# An antibody Fv against the YjdM C-terminal domain

This site on a bacterial YjdM C-terminal domain protein posed a mixed chemical problem. Lysine and arginine side chains lay beside hydrophobic ones on exposed strands, so a binder had to accommodate charge, nonpolar surface and backbone polar groups together.

Target sequence: MAEDRRVWKDAFGNELKDGDSVTAIKDLKVRGSSSVVKVGTKVKNIRLSEGDHDIDCKIEGFGAMQLKSEYIKKA

Starting Fv: VH: QVQLVQSGAEVKKPGASVKVSCKVSGYTLTDLNTHWVRQAPGKGLEWMGGFYSVNDIIIYAQKFQGRVTMTEDTSTDTAYMELSSLRSEDTAVYYCATEPTDDDEELGDVPWGRGTLVTVSS VL: QSALTQPPSASGSPGQSVTISCTGTSSDDGDIGDVSWYQQHPGKAPKLMIYEVSKRPSGVPDRFSGSKSGNTASLTVSGLQAEDEADYYCSSDAGSDDLIVFGTGTKVTVL

Here is the predicted structure of the unmutated complex.
């Protein structure tokens, strides 16, 4: 029995796993000019997501967040 | 002008899930940030989370993390909020509300949806 | 999560002014951040009255005004009319745990 298995990769093709640490590779706007995840922000202990978004994480000042892996690099 | 049309009232048992829809017309959903807010009978407003379209980011309120999922279907301009493991305390009116993603765009006639009553009872 | 503190009620006679406070917990420098105000009549959805502290959406009369000082924002309704009797909620984007937090709500009564 063959299983198709999704592989999550960062913006540079590195494979992601639950618990990884990543960094933002660009500024990520949320709301207005004051609610921005700055490039270089380190995000620890990610969880992989099956939906349209790639990872679940928590970022101080924003709370629980889902975002796309194209905006992050494995640390 | 923007209109938000929400799905109809739901009656659920404890432990079930509910998925509420919010169809946007008069605007493209990808040009909006979409928030979900609930209000239990006789209580105040409670932010559940938001879908922020510029970088396609979803942020959940800590209270609902792990039980709420927010998704959008851009082909139909419809936002969805799904709340799982329902309890009687989740009985509330659930609203969708939008704002333009463009900082320079003045907020004008961007209404809330009329709300979706979800009743959780055994 | 902590709600922003509002008085539970406020009242005024027609033609007078009512001011509602909205006080947050100081998280950085005692700044409540960007504040919005919503009006809600019974059985209706909330309606945005003020955003970014003091801006009015199109169609909101200028007798609704907003301001802030440090960790406290205020909504003033001048020239009070019967239809202004409603619940009013503030919201802020300066929350520490959640990105958005609402106030506890204020019932405005027109006497």
């Amino acid at each position: 029995m063959a299983e198709d298995r999704r592989v999550w990769k960062d913006a540079f093709g590195n494979e992601l796993k639950d618990g990884d640490s990543v960094t933002a590779i660009k500024d990520l706007k949320v709301r207005g000019s004051s609610s921005v995840v700055k490039v270089g922000t380190k995000v620890k202990n990610i969880r992989l997501s099956e939906g349209d978004h790639d990872i679940d994480c928590k970022i101080e000042g924003f709370g629980a967040m889902q975002l796309k892996s194209e905006y992050i690099k494995k640390a | 002008q923007v209109q938000l049309v929400q799905s109809g009232a739901e009656v659920k048992k404890p432990g079930a899930s509910v998925k509420v829809s919010c169809k946007v017309s008069g605007y493209t959903l990808t040009d909006l940030n979409t928030h979900w807010v609930r209000q239990a009978p006789g209580k105040g407003l409670e932010w559940m989370g938001g879908f922020y379209s510029v970088n396609d980011i979803i942020i959940y309120a800590q209270k609902f993390q792990g039980r709420v999922t927010m998704t959008e279907d851009t082909s139909t301009d419809t936002a969805y909020m799904e709340l799982s493991s329902l309890r009687s305390e989740d009985t509330a009116v659930y609203y969708c509300a939008t704002e333009p993603t463009d900082d320079d765009e003045e907020l004008g006639d961007v209404p809330w949806g009329r709300g979706t009553l979800v009743t959780v009872s055994s | 999560q902590s709600a922003l503190t509002q008085p539970p009620s406020a009242s005024g006679s027609p033609g007078q002014s009512v001011t509602i406070s909205c006080t947050g917990t100081s998280s950085d420098d005692g700044d409540i951040g960007d504040v919005s105000w919503y009006q809600q009549h019974p059985g209706k959805a909330p309606k945005l009255m003020i955003y970014e502290v003091s801006k009015r959406p199109s169609g909101v009369p200028d007798r609704f005004s907003g301001s802030k000082s440090g960790n406290t924002a205020s909504l003033t309704v001048s020239g009070l009319q019967a239809e202004d009797e409603a619940d009013y909620y503030c919201s802020s984007d300066a929350g520490s745990d959640d990105l958005i937090v609402f106030g506890t709500g204020t019932k405005v009564t027109v006497l």

Binder residues are labelled heavy or light, and unlabelled residues are the target's. Numbering is sequential along each chain. All structures and outcomes were computed, with nothing measured in a lab. Each design was built on the parent sequence, meaning the best so far, and compared with it.

## The heavy-chain loops beside target K29

The first design carried heavy T101A, replacing a threonine whose backbone hydrogen-bonded to K29. The model indicated improved binding, and this became the parent sequence. The alanine only grazed R31, but heavy D102 gained a backbone hydrogen bond to R31 and heavy D56 reached Y71. The smaller residue may have let the loop settle differently.

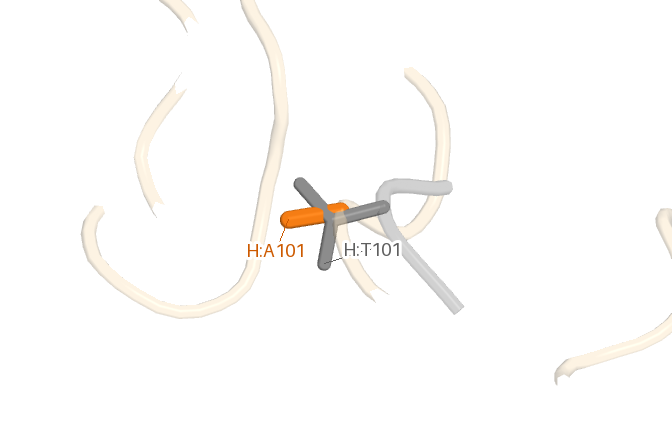
Heavy T101A, with the old side chain gray and the new one orange; target residues, blue in close-ups, are too distant to appear here. The close-ups each come from a single predicted structure, whose polar contacts are dashed; the text follows the consensus of the predictions, so the two can differ.

Heavy N55Y replaced an asparagine that rested against L28. With it, the target was predicted to be held about equally tightly. The ring spread across K26, L28, K29 and Y71, but heavy D56 lost Y71, so gains and losses may have cancelled.

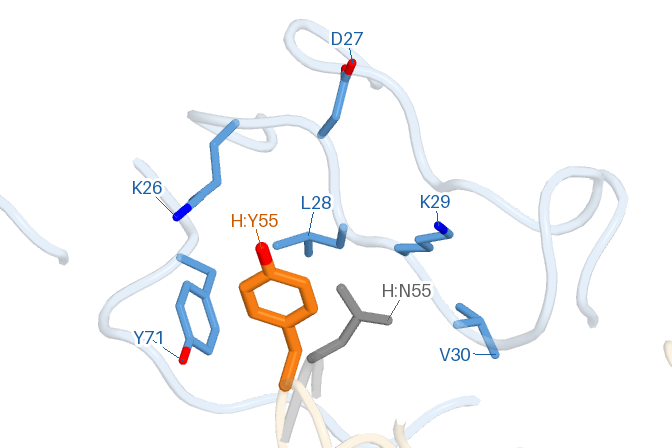
Heavy N55Y with target K26 through V30 and Y71.

## The target's V30 patch and neighbouring strands

Next came heavy Y52A, heavy E105K and light L99D. The tyrosine and leucine had both packed against V30, and the glutamate's backbone had bonded to R31. The set appeared severely detrimental in the model, which found no reliable binding arrangement. Stripping hydrophobic cover from V30 and adding positive charge near R31 were both plausible causes.

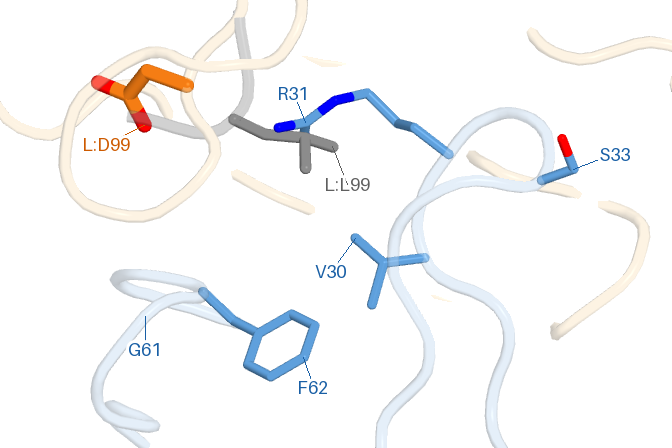
Light L99D with target V30, R31, S33, G61 and F62.

Heavy Y52F, D56G and D103Y changed the same tyrosine and two aspartates. Heavy D56 had engaged H53, K68 and Y71, while heavy D103 had paired with K29 and touched R31. This mutant was expected to bind far less avidly than the parent sequence. It could not be placed confidently, perhaps because the acidic partners of both lysines were gone.

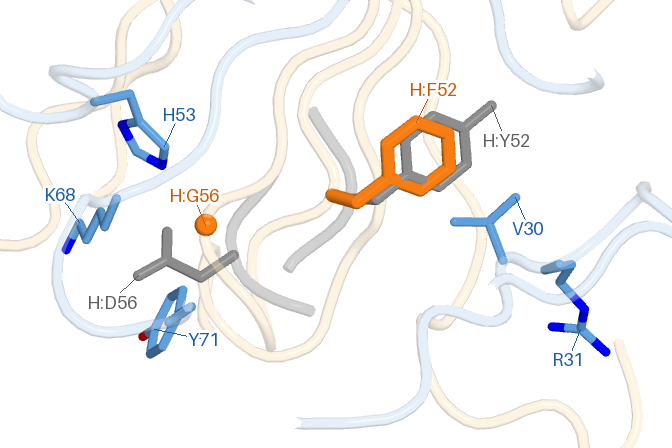
Heavy D56G and Y52F laid onto the earlier pose, with target V30, R31, H53, K68 and Y71.

Heavy I58A and I59Y were combined with light D97E. Heavy I58 had lain against H53 and paired backbones with Q66, heavy I59 had covered F62 and M65, and light D97 had skimmed F62 and G63. Once introduced, they greatly impaired predicted binding, leaving no dependable pose. Shrinking one isoleucine and enlarging the other may have spoiled the fit between strands.

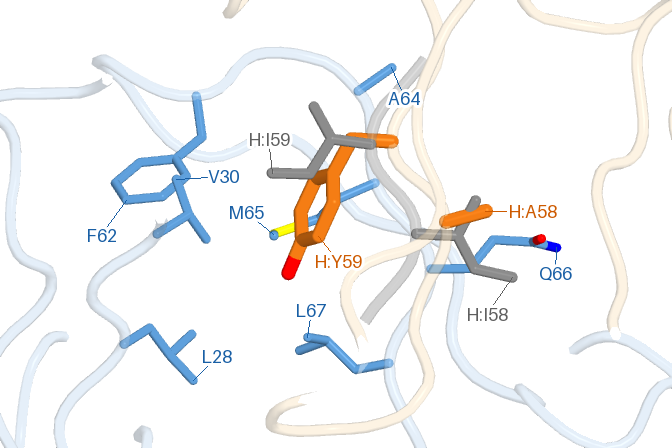
Heavy I59Y and I58A laid onto the earlier pose, with target L28, V30, F62 and A64 through L67.

## Around target R31 and K29

Heavy P100D replaced a proline whose backbone hydrogen-bonded to R31. The model returned weaker binding. The aspartate made no lasting contact, and heavy D102 also lost its bond to R31. Without proline's rigidity, the loop may have depended more on its neighbours to hold its shape.

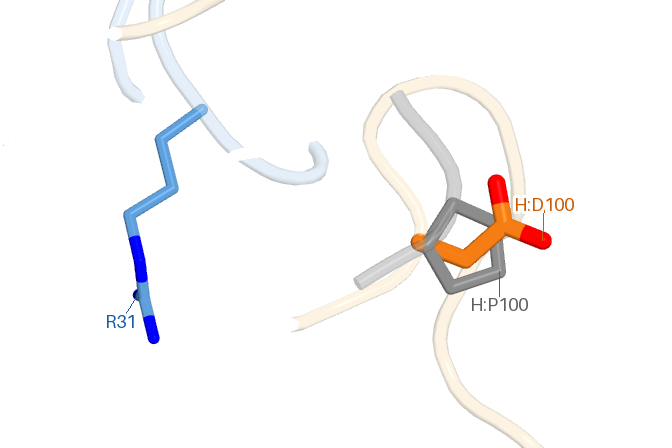
Heavy P100D with target R31.

Heavy Y52E, E99D and P100T altered the tyrosine on V30, a glutamate lying against R31, and that same proline. The target was predicted to be held far more weakly, and no trustworthy pose emerged. A carboxylate would be a poor partner for V30, though the other mutations could have contributed.

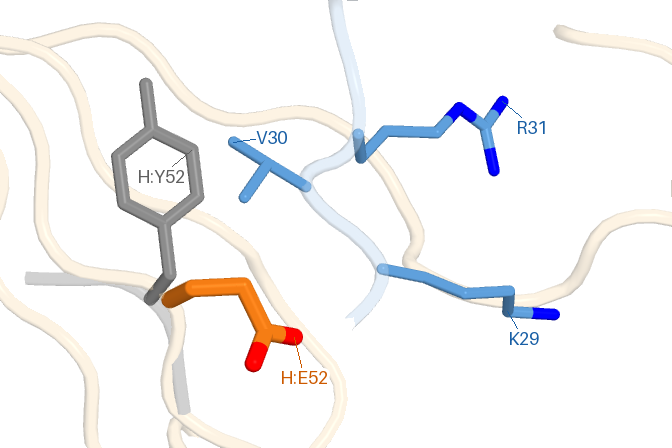
Heavy Y52E with target K29, V30 and R31.

Heavy P100D returned alongside heavy V54D and L107Q. The valine had no stable contact, while the leucine, like the proline, touched R31. The combination appeared inconsequential for predicted binding. Heavy D54 found no partner, heavy Q107 still lay against R31, and light E52 gained a salt bridge to it. This time heavy D100 kept the backbone bond, suggesting that its effect depended on context.

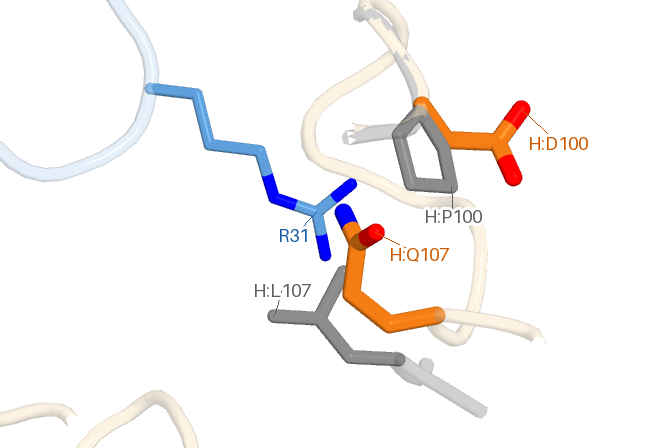
Heavy P100D and L107Q with target R31.

Heavy V54E, N55Y and E106D changed the unengaged valine, the asparagine on L28 and a glutamate that grazed R31. This mutant was expected to bind more avidly, and it became the parent sequence. Heavy E54 formed a salt bridge with K29, heavy Y55 again covered K26, L28, K29 and Y71, and heavy D106 made no persistent contact. Since heavy N55Y alone had been neutral, glutamate's reach to K29, which aspartate had missed, was an attractive explanation, though never tested alone.

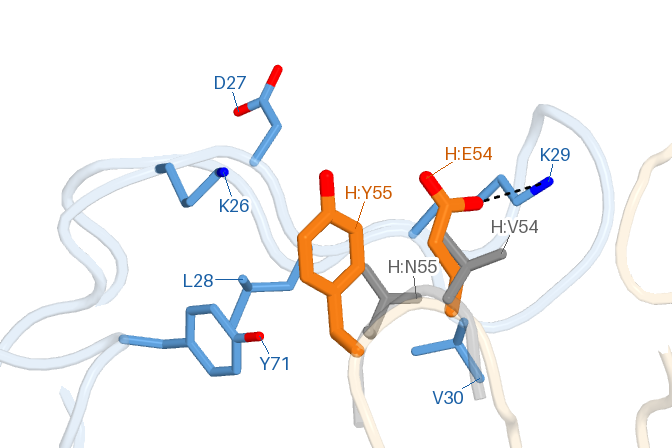
Heavy N55Y and V54E with target K26 through V30 and Y71.

## The light-chain loops and target E60 to G63

Light D29G replaced an aspartate with no consistent target contact. In this binder, it impaired predicted binding. The glycine made no contact either, so the interface did not explain the loss.

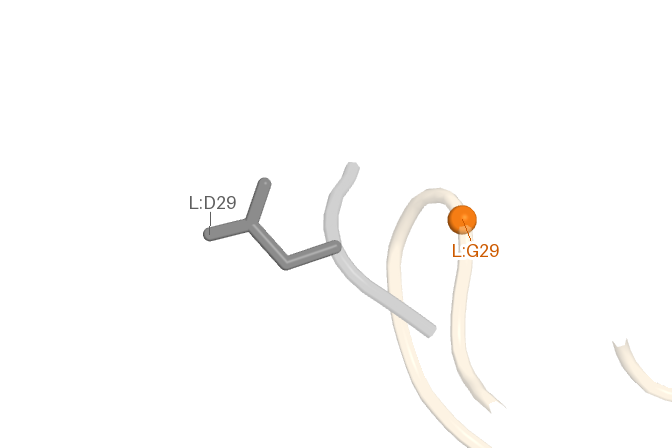
Light D29G, with no target residue near enough to draw.

Light G33I, S96K and D97W followed. The glycine had no regular partner, the serine had brushed G61, and the aspartate had brushed F62 and G63. The model reported improved binding, and all three entered the parent sequence. Light K96 paired backbones with G61, while light W97 did so with F62 and G63 and leaned on E60. Light I33 just reached S34, and heavy H35 gained a hydrogen bond to R31. Better backbone pairing probably helped, as might losing a negative charge near E60, but no mutation could be credited individually.

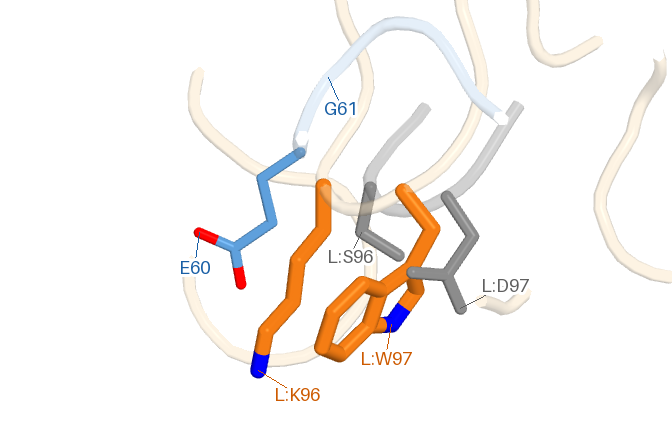
Light D97W and S96K with target E60 and G61.

## Both chains across the central strands

Heavy N33T, Y55I and E99G replaced an asparagine at the edge of V30 and R31, the tyrosine spanning K26 to Y71, and a glutamate now salt-bridged to R31. With these, a far weaker hold was predicted. Heavy T33 scarcely met R31, heavy I55 shifted its packing to L28 and V30, and heavy G99 had no firm contact. Heavy H35 and Y52 also lost R31, so disruption around that arginine was a likely cause.

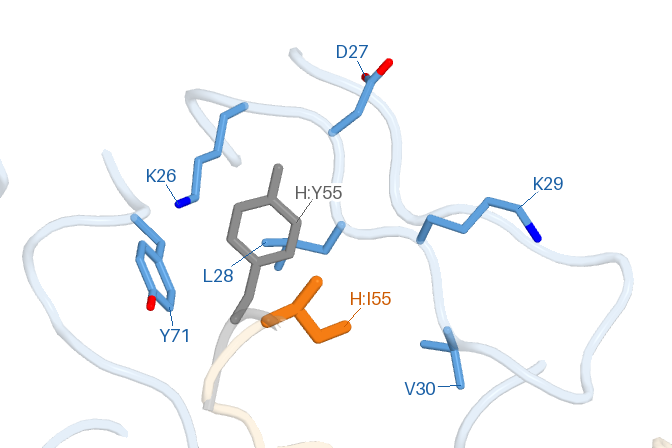
Heavy Y55I with target K26 through V30 and Y71.

Heavy D109F came with light D31E and A94Y. Neither aspartate had a steady partner, and the alanine had only skirted S35 and G61. The changes appeared to make little difference to modelled binding. Heavy F109 grazed R31 and the other two stayed unengaged, suggesting that these positions were peripheral.

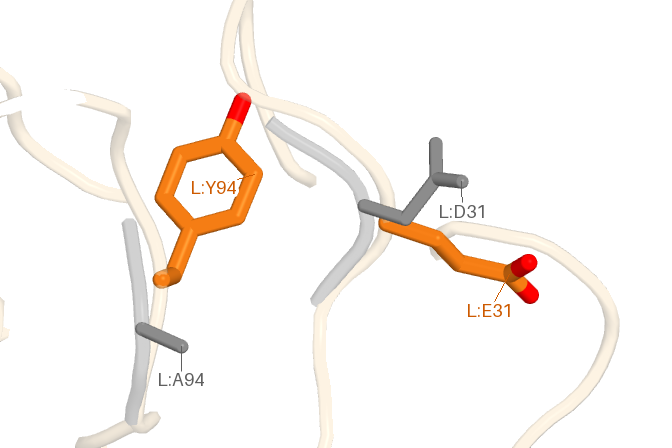
Light A94Y and D31E, with the old binder laid onto the new pose and no target residue close enough to draw.

Light W97Q, D98Q and L99Y rewrote part of CDR-L3. The tryptophan had met E60, F62 and G63, and the aspartate had skimmed G61 through G63. The leucine had packed against V30, R31 and F62 and paired backbones with F62. This mutant was expected to bind far less avidly. Light Q98 found S35 and F62, but light Q97 hardly reached G61 and light Y99 rested only on G63. Losing the backbone pairing and the leucine's packing probably outweighed the new contacts.

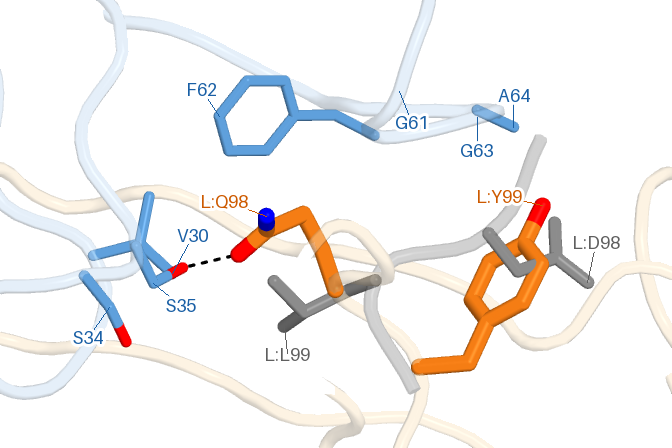
Light L99Y and D98Q with target V30, S34, S35 and G61 through A64.

Heavy Y52I, I59V and A101L changed the tyrosine on V30 and R31, the isoleucine on V30, F62, G63 and M65, and the alanine, now backbone-bonded to K29. Together they sharply impaired predicted binding. Heavy I52 kept only V30, heavy V59 kept only M65, and heavy L101 lost its hold. Side-chain shape therefore seemed to matter, beyond hydrophobicity alone.

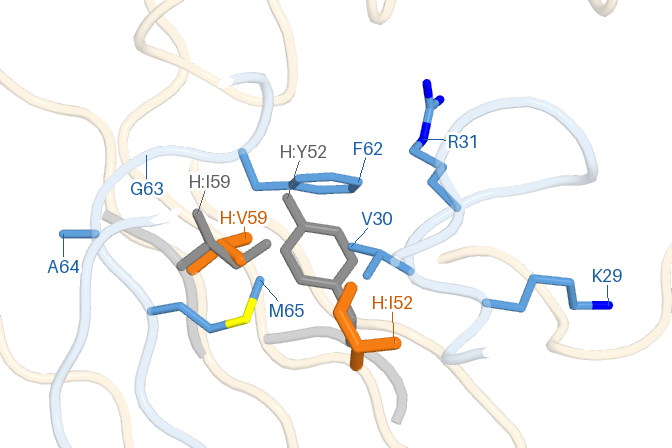
Heavy I59V and Y52I with target K29 through R31 and F62 through M65.

Heavy Y55L and D103N were joined by light I100V. The tyrosine had covered K26, L28, K29 and Y71, the aspartate had paired with K29 and touched G32, and the isoleucine had packed against R31. The model indicated greatly impaired binding. Heavy L55 touched only V30, heavy N103 traded the salt bridge for a bond to K29's backbone and packing on R31, and light V100 fell out of contact. The lost charge and reduced coverage may both have counted.

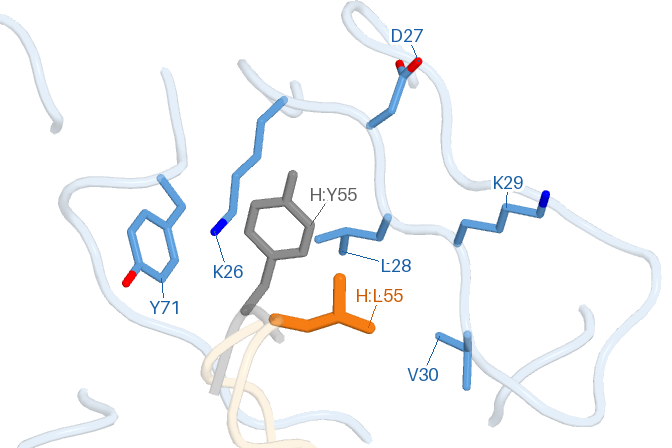
Heavy Y55L with target K26 through V30 and Y71.

## The whole interface

The best design carried heavy V54E, N55Y, T101A and E106D with light G33I, S96K and D97W. It was predicted to bind far better than the start, with a confidently modelled interface.

Final Fv: VH: QVQLVQSGAEVKKPGASVKVSCKVSGYTLTDLNTHWVRQAPGKGLEWMGGFYSEYDIIIYAQKFQGRVTMTEDTSTDTAYMELSSLRSEDTAVYYCATEPADDDEDLGDVPWGRGTLVTVSS VL: QSALTQPPSASGSPGQSVTISCTGTSSDDGDIIDVSWYQQHPGKAPKLMIYEVSKRPSGVPDRFSGSKSGNTASLTVSGLQAEDEADYYCSSDAGKWDLIVFGTGTKVTVL

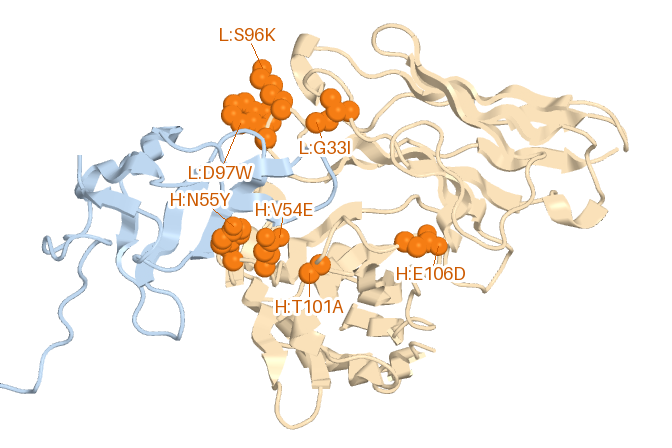
The final complex, with the target pale blue, the binder pale orange and the changed side chains as orange spheres.

The predictions favored acidic partners for the target's basic residues: heavy E54 and D103 for K29, heavy E99 and light D93 for R31, and heavy D56 for K68. They favored well-fitted packing from heavy Y52, heavy I59 and light L99 over the V30, F62 and M65 patch, with light I100 against R31. Heavy Y55 covered the K26 and Y71 side, and a small residue suited heavy position 101. Backbone pairing joined heavy I58 and Y60 to Q66 and A64, and light K96, W97 and L99 to G61 through G63.

The changes to avoid were removing those acids, putting charge against V30, and shrinking or reshaping the central packing residues. That evidence came mostly from combined mutations, so it was firmer for regions than for single positions. Even a residue outside the contacts, such as light D29, was not necessarily free to change.